Scientist: Which surface of the bacterial enzyme 3-hydroxyanthranilate 3,4-dioxygenase does this nanobody cover? Here are the sequences, numbered sequentially along each chain rather than by an antibody scheme.

Target: MRVINFRKKFDQFDELWSPRIIAQMNDNDFKLVRIKGEFEWHSHSDTDEVFIVLDGQLVLEMRAGAVTIGSGEMFVVSAGVEHRPVAEEECRLLLIEKQGTSNTGDQPGAGKGKVGIPA

Starting nanobody: DVQLVESGGGLVQPGGSLRLSCAASGRASRLYVSGWFRQAPGKEREFVVAIYLGGSTTDAVSLEGRFTISRDNAKNTVYLQINSLRPEDTAVYYCASVRDVVIFNFGDLGGWDYWGQGTLVTVSS

The two are predicted to dock like this:
């Protein structure tokens, strides 16, 4: 429909860890999120999750290792892989994952997680 | 630039416990990952457990939670608590660390920046 400008979309919210759905393709959501600090360990049994760093830097901690993802880089977490995003300073992400996926994953406490707010 | 020195190894009986220490010196602040490996006689060195700078821990699934890592930032020291020791735990135990994570798999020995010389744990059979 129209060109999406990530900076303009980020200007619409300041809340950390609060994904905003900016587009959909087939059964996937494209989500913008601001992150800082440490999130909880979680996994998504029914979807891969794409992390694209638009600004800043993220360490993605996993049980078998870790990766640092910088601006202009991406990483795909396979379905079922437990992970924990960590950002020392604010990092701006584009996430791509199946519609309806909560940011806290499939675990019992996930009922307090966030699926995303249409932007 | 970073030196790691393990201590606390020795001879123990099955069912016993040991606490290993890994003292870091030099430019030892902000080591993002610290961990323990072990190498049994005739075997390859294998990952045991790791701790991230923020305190989160992870271990090898096959070890059934008997190995607990902790850290004392004031002393730049990482500990390995080994409980319910079994003869198969007999090995040289190595501490290792990574300062900056780029692409890092715990099982990839080449991904660890610093290594200690090891401390021997012998569990009587």

Colleague: It covers a patch of strands and loops centred on the target's turn from M62 to G65. The binder's CDR1 lies by target V59, E61 and E88, CDR2 by W41, E61 and R63, and CDR3 along A64 to T68. All structures and outcomes here are computed from predicted interfaces, not measured.

Scientist: The first candidate replaces a binder residue in CDR3, V101→T. How does it fare?

Colleague: It scores far below the starting design. V101 rests against target A66 and V67, with its backbone hydrogen bonded to T68. The variant has no reliable pose, but threonine is nearly valine's shape, so a polar hydroxyl probably suits this nonpolar spot poorly.

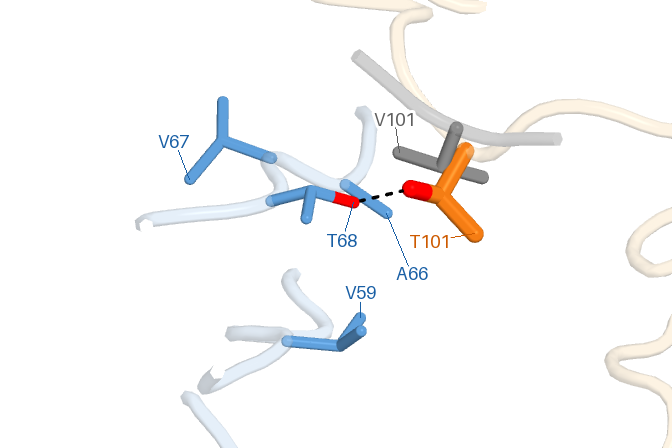
V101→T near target A66, V67 and T68, with the old side chain gray, the new one orange and target residues blue. These views use one predicted model apiece and draw its polar contacts as dashes; the text counts only contacts that most of the models share.

Scientist: What about Y52→R/S56→F/N105→W?

Colleague: That is predicted to be very damaging. Binder Y52 lies against target W41, E61 and A66 and hydrogen bonds to the M62 and G65 backbone. S56 bonds to W41, while N105 only grazes A64 and G65. Added charge and bulk may disrupt that fit, but without a dependable pose no single replacement can be blamed.

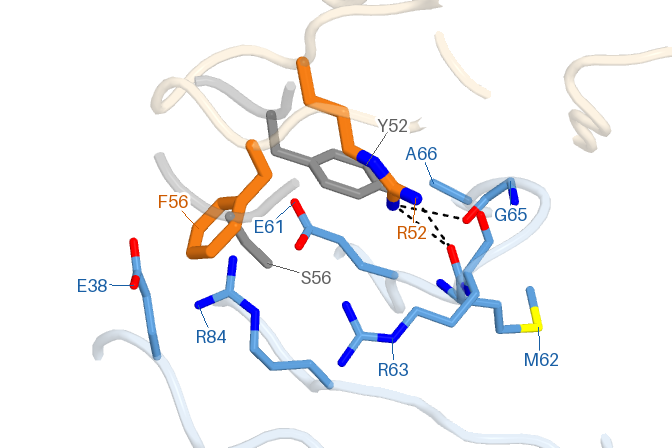
Y52→R and S56→F near target E61, M62, R63 and A66.

Scientist: And F106→Y, which adds just a hydroxyl?

Colleague: It comes out far behind in the prediction. Binder F106 covers target A64 and G65 and forms a main-chain hydrogen bond with A64. Tyrosine could keep that bond, so its hydroxyl may be crowded or poorly solvated, though the uncertain pose cannot confirm this.

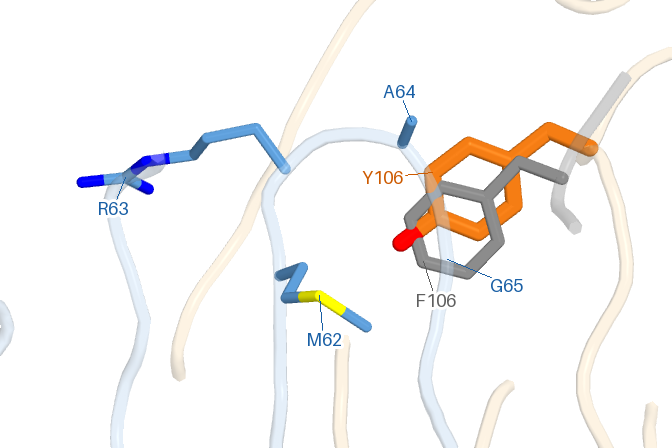
F106→Y beside the target's M62 to G65 turn.

Scientist: In CDR1, what does Y32→R do?

Colleague: It is predicted to weaken binding. Binder Y32 sets its ring against target V59 and E61 and hydrogen bonds to E61. Arginine could in principle pair with that glutamate, yet no convincing pose emerges. Opposite charge seems a poor substitute for the ring and hydroxyl.

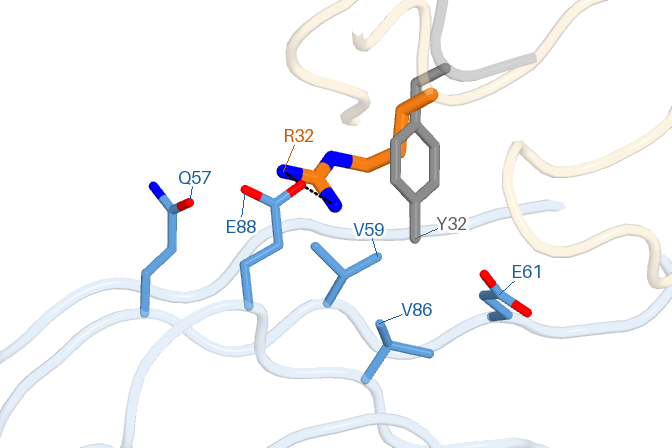
Y32→R near target V59, E61 and E88.

Scientist: How about S56→R in CDR2?

Colleague: This scores far below the start. The small binder serine nestles against target W41, with R63 and R84 nearby. The variant's placement is unresolved, but a long, positive side chain could meet both crowding and repulsion there.

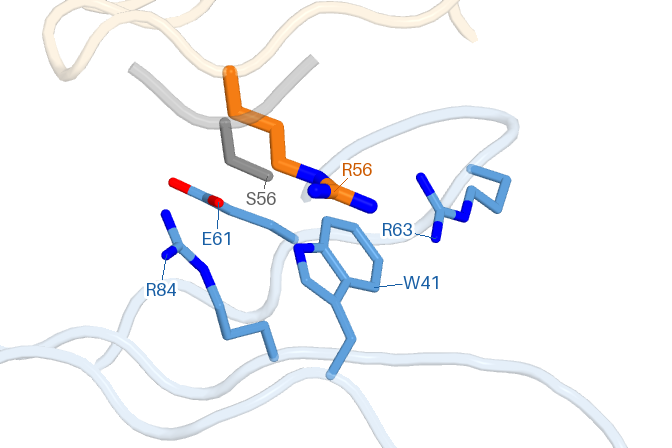
S56→R among target W41, E61, R63 and R84.

Scientist: Next is G54→N/F104→E/F106→D.

Colleague: The set is predicted to weaken binding sharply, and it yields no trustworthy pose. Binder G54 hardly reaches target E38, while F104 and F106 bond through their backbones to A66 and A64. Acids may be costly against that uncharged stretch, although the replacements cannot be separated.

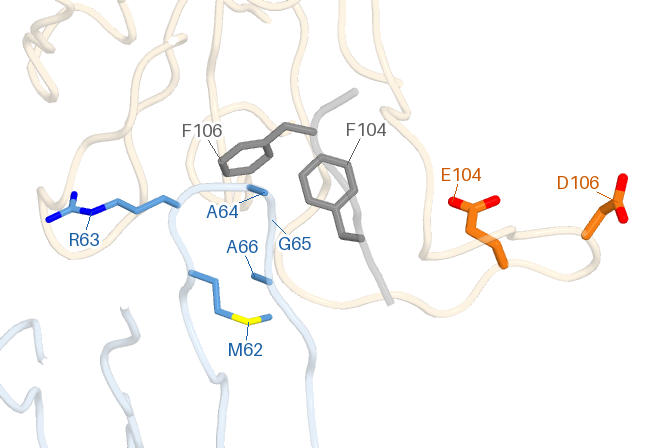
F106→D and F104→E, overlaid on the earlier design's pose by target A64, G65 and A66.

Scientist: And N105→E/F106→P?

Colleague: That pair falls far below the start, with no settled pose. Binder N105 has little contact to lose. Proline, however, removes the ring covering target A64 and G65 and lacks a backbone NH, which could disturb the pairing with A64. The glutamate may also contribute.

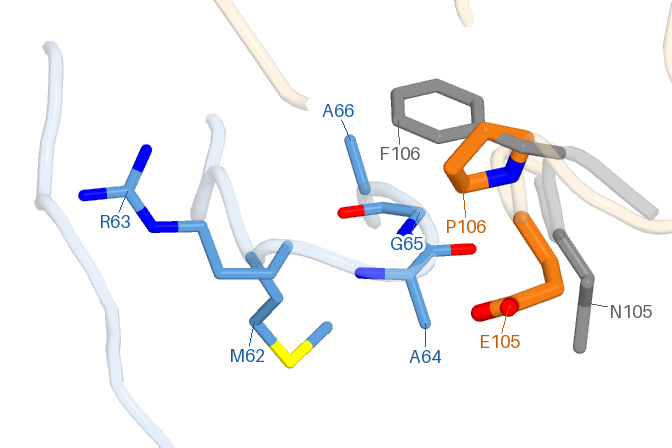
F106→P and N105→E, overlaid on the earlier design's pose by target A64 and G65.

Scientist: What happens with T57→S/I103→V/F104→Y?

Colleague: It comes out behind. Binder S57 keeps the backbone bond to target R63, the main-chain bond with A66 passes from position 104 to 103, and Y104 leans on V67 and F75. Binder T58 loses its bond to the R63 backbone. These mixed changes give no clear cause, and the starting design remains the current lead.

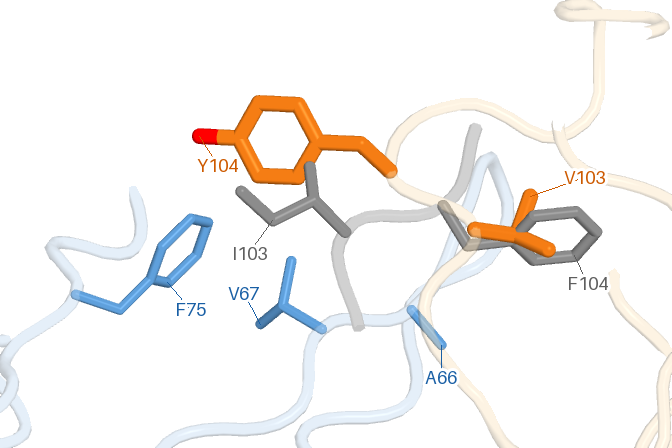
F104→Y and I103→V near target A66, V67 and F75.

Scientist: What about Y52→F/V102→K/F104→V?

Colleague: This is predicted to be advantageous and becomes the current lead. Binder F52 still sits against target W41, E61 and A66, without the hydroxyl's bonds. Position 102, previously without steady contact, forms a salt bridge to E73, and V104 gives up the backbone bond with A66 while meeting F75.

Binder D100 and V101 also gain hydrogen bonds to T68, whereas S56 lets go of W41 and T57 of R63. A better seated CDR3 may outweigh the CDR2 losses, but the credit belongs to the whole set.

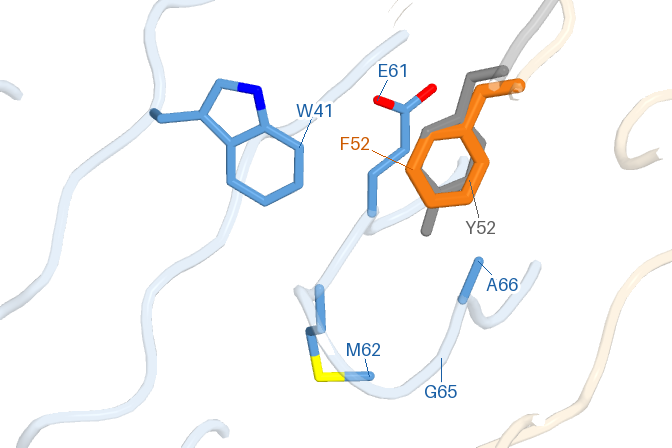
Y52→F near target W41, E61, M62, G65 and A66.

Scientist: On that design, what does G54→S/D100→R do?

Colleague: It scores above the current lead, so both replacements carry forward. Where glycine merely brushed target E38, binder S54 hydrogen bonds to E61 and R84. A hydroxyl can donate and accept, which suits an acid beside a base. R100 loses the aspartate's bond to T68 and scarcely contacts it. The serine is the more visible explanation, though it is not isolated.

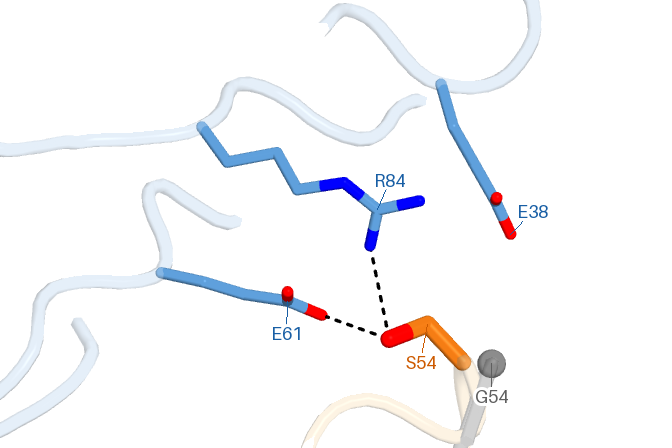
G54→S with target E38, E61 and R84.

Scientist: Then L53→R/I103→T?

Colleague: The prediction puts it far behind the current lead. Binder R53 gains a salt bridge to target E88, where leucine had no steady contact. T103 touches V67 but loses isoleucine's main-chain bond with A66. The backbone bonds to A66 and T68 move along to binder V104 and K102, and V104 leaves F75. That CDR3 shift may cost more than the salt bridge offers.

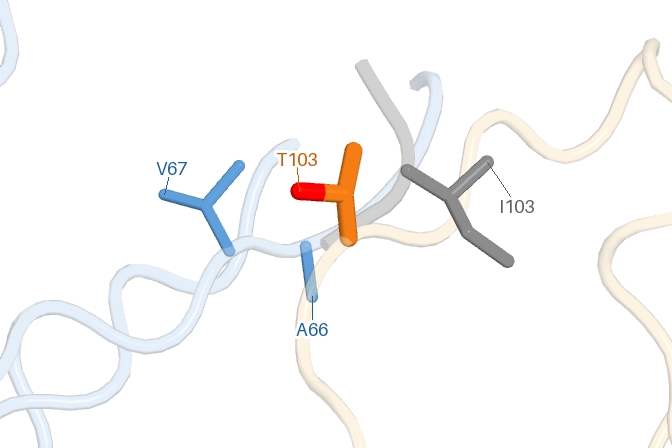
I103→T beside target A66 and V67.

Scientist: What about larger aromatics, I103→F/V104→W?

Colleague: They are predicted to be strongly damaging. Binder W104 reaches target M62 as well as F75 and takes over the backbone bond with A66, while F103 only skims A66 and V67. Over in CDR2, S56 loses hydrogen bonds to E61 and R84. The extra bulk may unsettle the binder's overall seating.

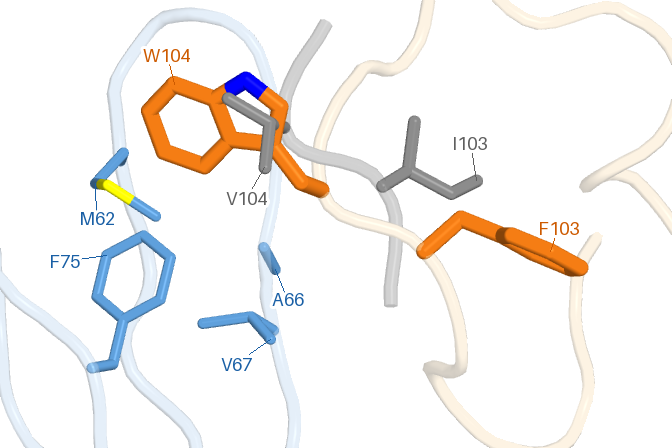
V104→W and I103→F near target M62, A66, V67 and F75.

Scientist: And Y32→F alone?

Colleague: It scores far below the current lead. Without its hydroxyl, the binder's ring loses the hydrogen bond to target E61 and keeps only faint contact with V59. The hydroxyl therefore seems to hold the ring in place. The same replacement at position 52 belongs to a favored set, so each tyrosine needs judging in its own surroundings.

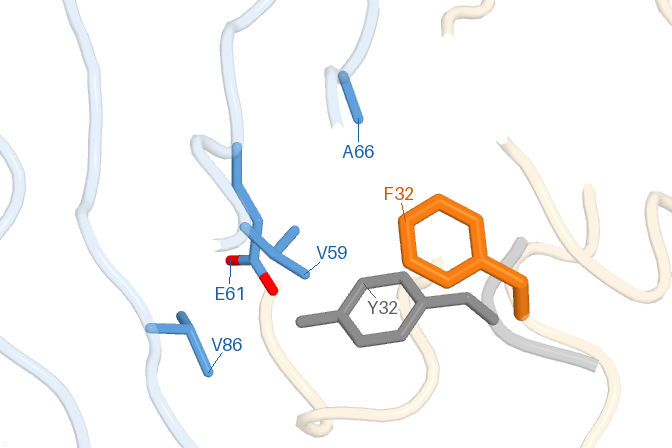
Y32→F near target V59 and E61.

Scientist: How does V101→T/I103→T/N105→T do?

Colleague: It is predicted to weaken binding greatly. Binder T101 loses valine's contact with target A66 and its bonds to T68. T103 touches V67 but cedes the A66 backbone bond to V104, and T105 stays peripheral. V104 also leaves F75, and R30 loses its salt bridge to E88. This fits the earlier V101→T result, though the other threonines may share the blame.

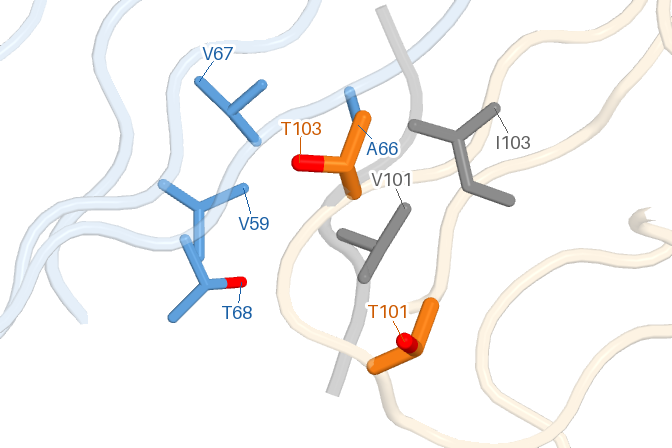
V101→T and I103→T along target A66, V67 and T68.

Scientist: What about T58→S?

Colleague: It comes out ahead and becomes the current lead. Binder T58 lies against target R63 and bonds to its backbone, whereas S58 hardly touches it. Instead, binder T57 regains its backbone bond to R63, and D59 settles against R63 with a main-chain bond, although S56 loses its bond to E61. Dropping the methyl group plausibly lets the neighbours fit better.

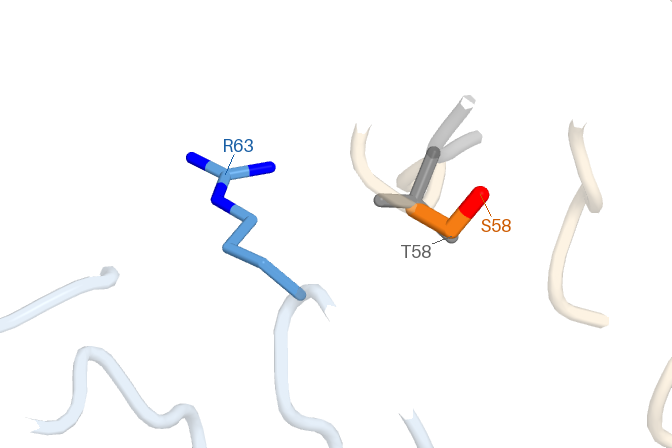
T58→S beside target R63.

Scientist: From there, Y32→H/S54→R?

Colleague: That lands far behind in the prediction. Binder H32 keeps contact with target V59 but bonds to T68 instead of E61. R54 trades serine's bonds to E61 and R84 for a salt bridge to E38 and contact with V86. Binder S56 picks up E61 but loses W41. The new partners apparently cannot make up for the original polar network.

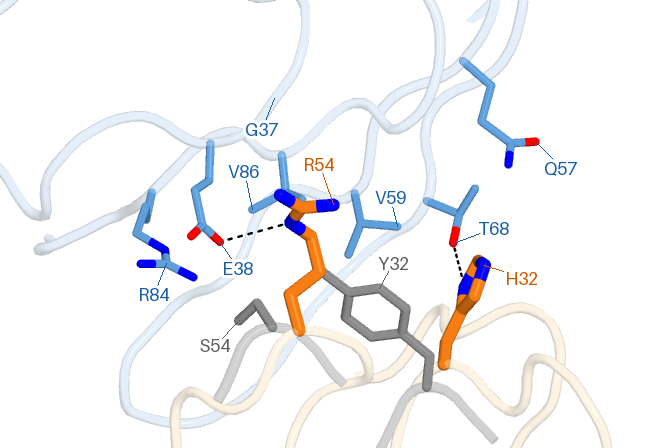
Y32→H and S54→R near target E38, V59, T68, R84 and V86.

Scientist: And R30→Q/Y32→L/S54→A?

Colleague: This set is predicted to be highly damaging. Binder Q30 loses the salt bridge to target E88, and L32 only grazes V59 and T68. A54 touches E38 and V86 but has no hydroxyl for E61 and R84. Binder T57 and D59 also release R63. The loss of polar pairing is a likely cause, with no one replacement singled out.

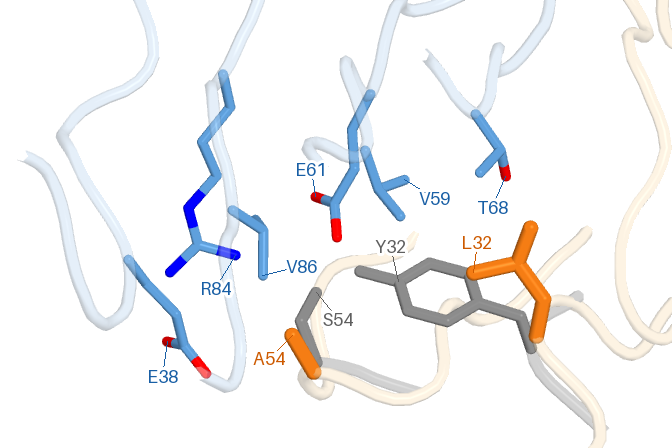
S54→A and Y32→L near target E38, V59, E61 and R84.

Scientist: What does Y32→M/K102→Y give?

Colleague: It scores far below the current lead. Binder M32 retains contact with target V59 but loses E61, and Y102 rests on T68 in place of lysine's salt bridge to E73. CDR2 also loses bonds to W41 and R63, despite a new one from S58 to R63. Nonpolar contact seems insufficient where the target presents these acids.

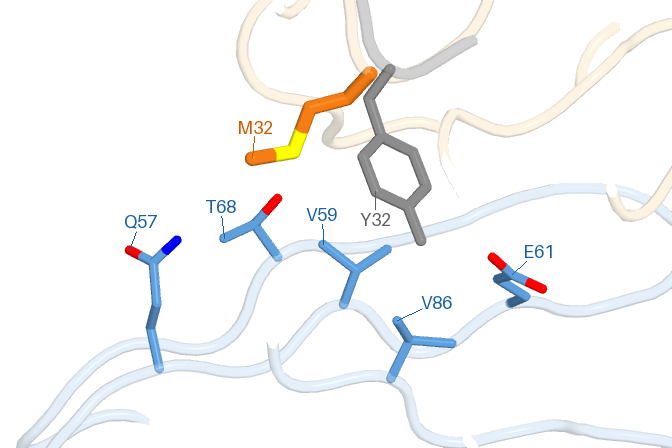
Y32→M near target V59, E61 and T68.

Scientist: Which design is best overall?

Colleague: The one carrying Y52→F/G54→S/T58→S/D100→R/V102→K/F104→V. It scores far above the start, with a confidently predicted interface in which binder R100 now hydrogen bonds to target Q57 and rests on T68.

Final nanobody: DVQLVESGGGLVQPGGSLRLSCAASGRASRLYVSGWFRQAPGKEREFVVAIFLSGSTSDAVSLEGRFTISRDNAKNTVYLQINSLRPEDTAVYYCASVRRVKIVNFGDLGGWDYWGQGTLVTVSS

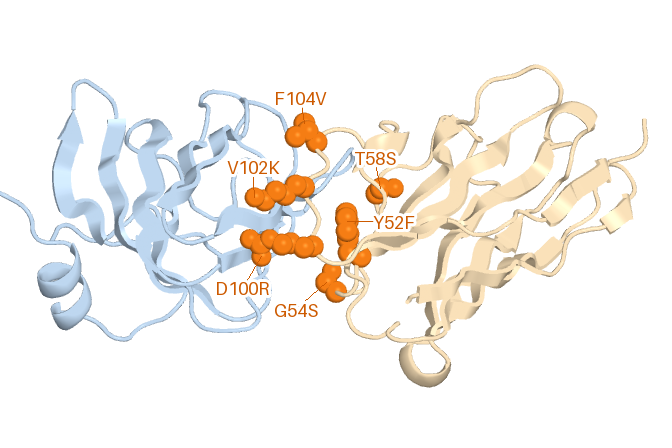
The whole final complex, with the target pale blue, the binder pale orange and the side chains that differ from the start as orange spheres.

Scientist: So what does this target want from a binder?

Colleague: The predictions favor polar partners for its charged residues: binder Y32 for target E61, a small hydroxyl at 54 for E61 and R84, and positive side chains at 30 and 102 for E88 and E73. In CDR2 they favor an aromatic ring at 52 and a small serine at 56 against W41, with serine at 58 leaving T57 and D59 to engage R63.

In CDR3 they favor nonpolar V101, I103, V104 and F106, with backbone bonds along target A64 to T68 and V104 against F75. The evidence for positions 30, 52, 54 and 102 to 104 comes only from combined replacements. The predictions argue against replacing Y32, adding a hydroxyl at 101 or 106, putting arginine at 56, enlarging 103 and 104 together, or gaining a salt bridge at the expense of the existing hydrogen bonds.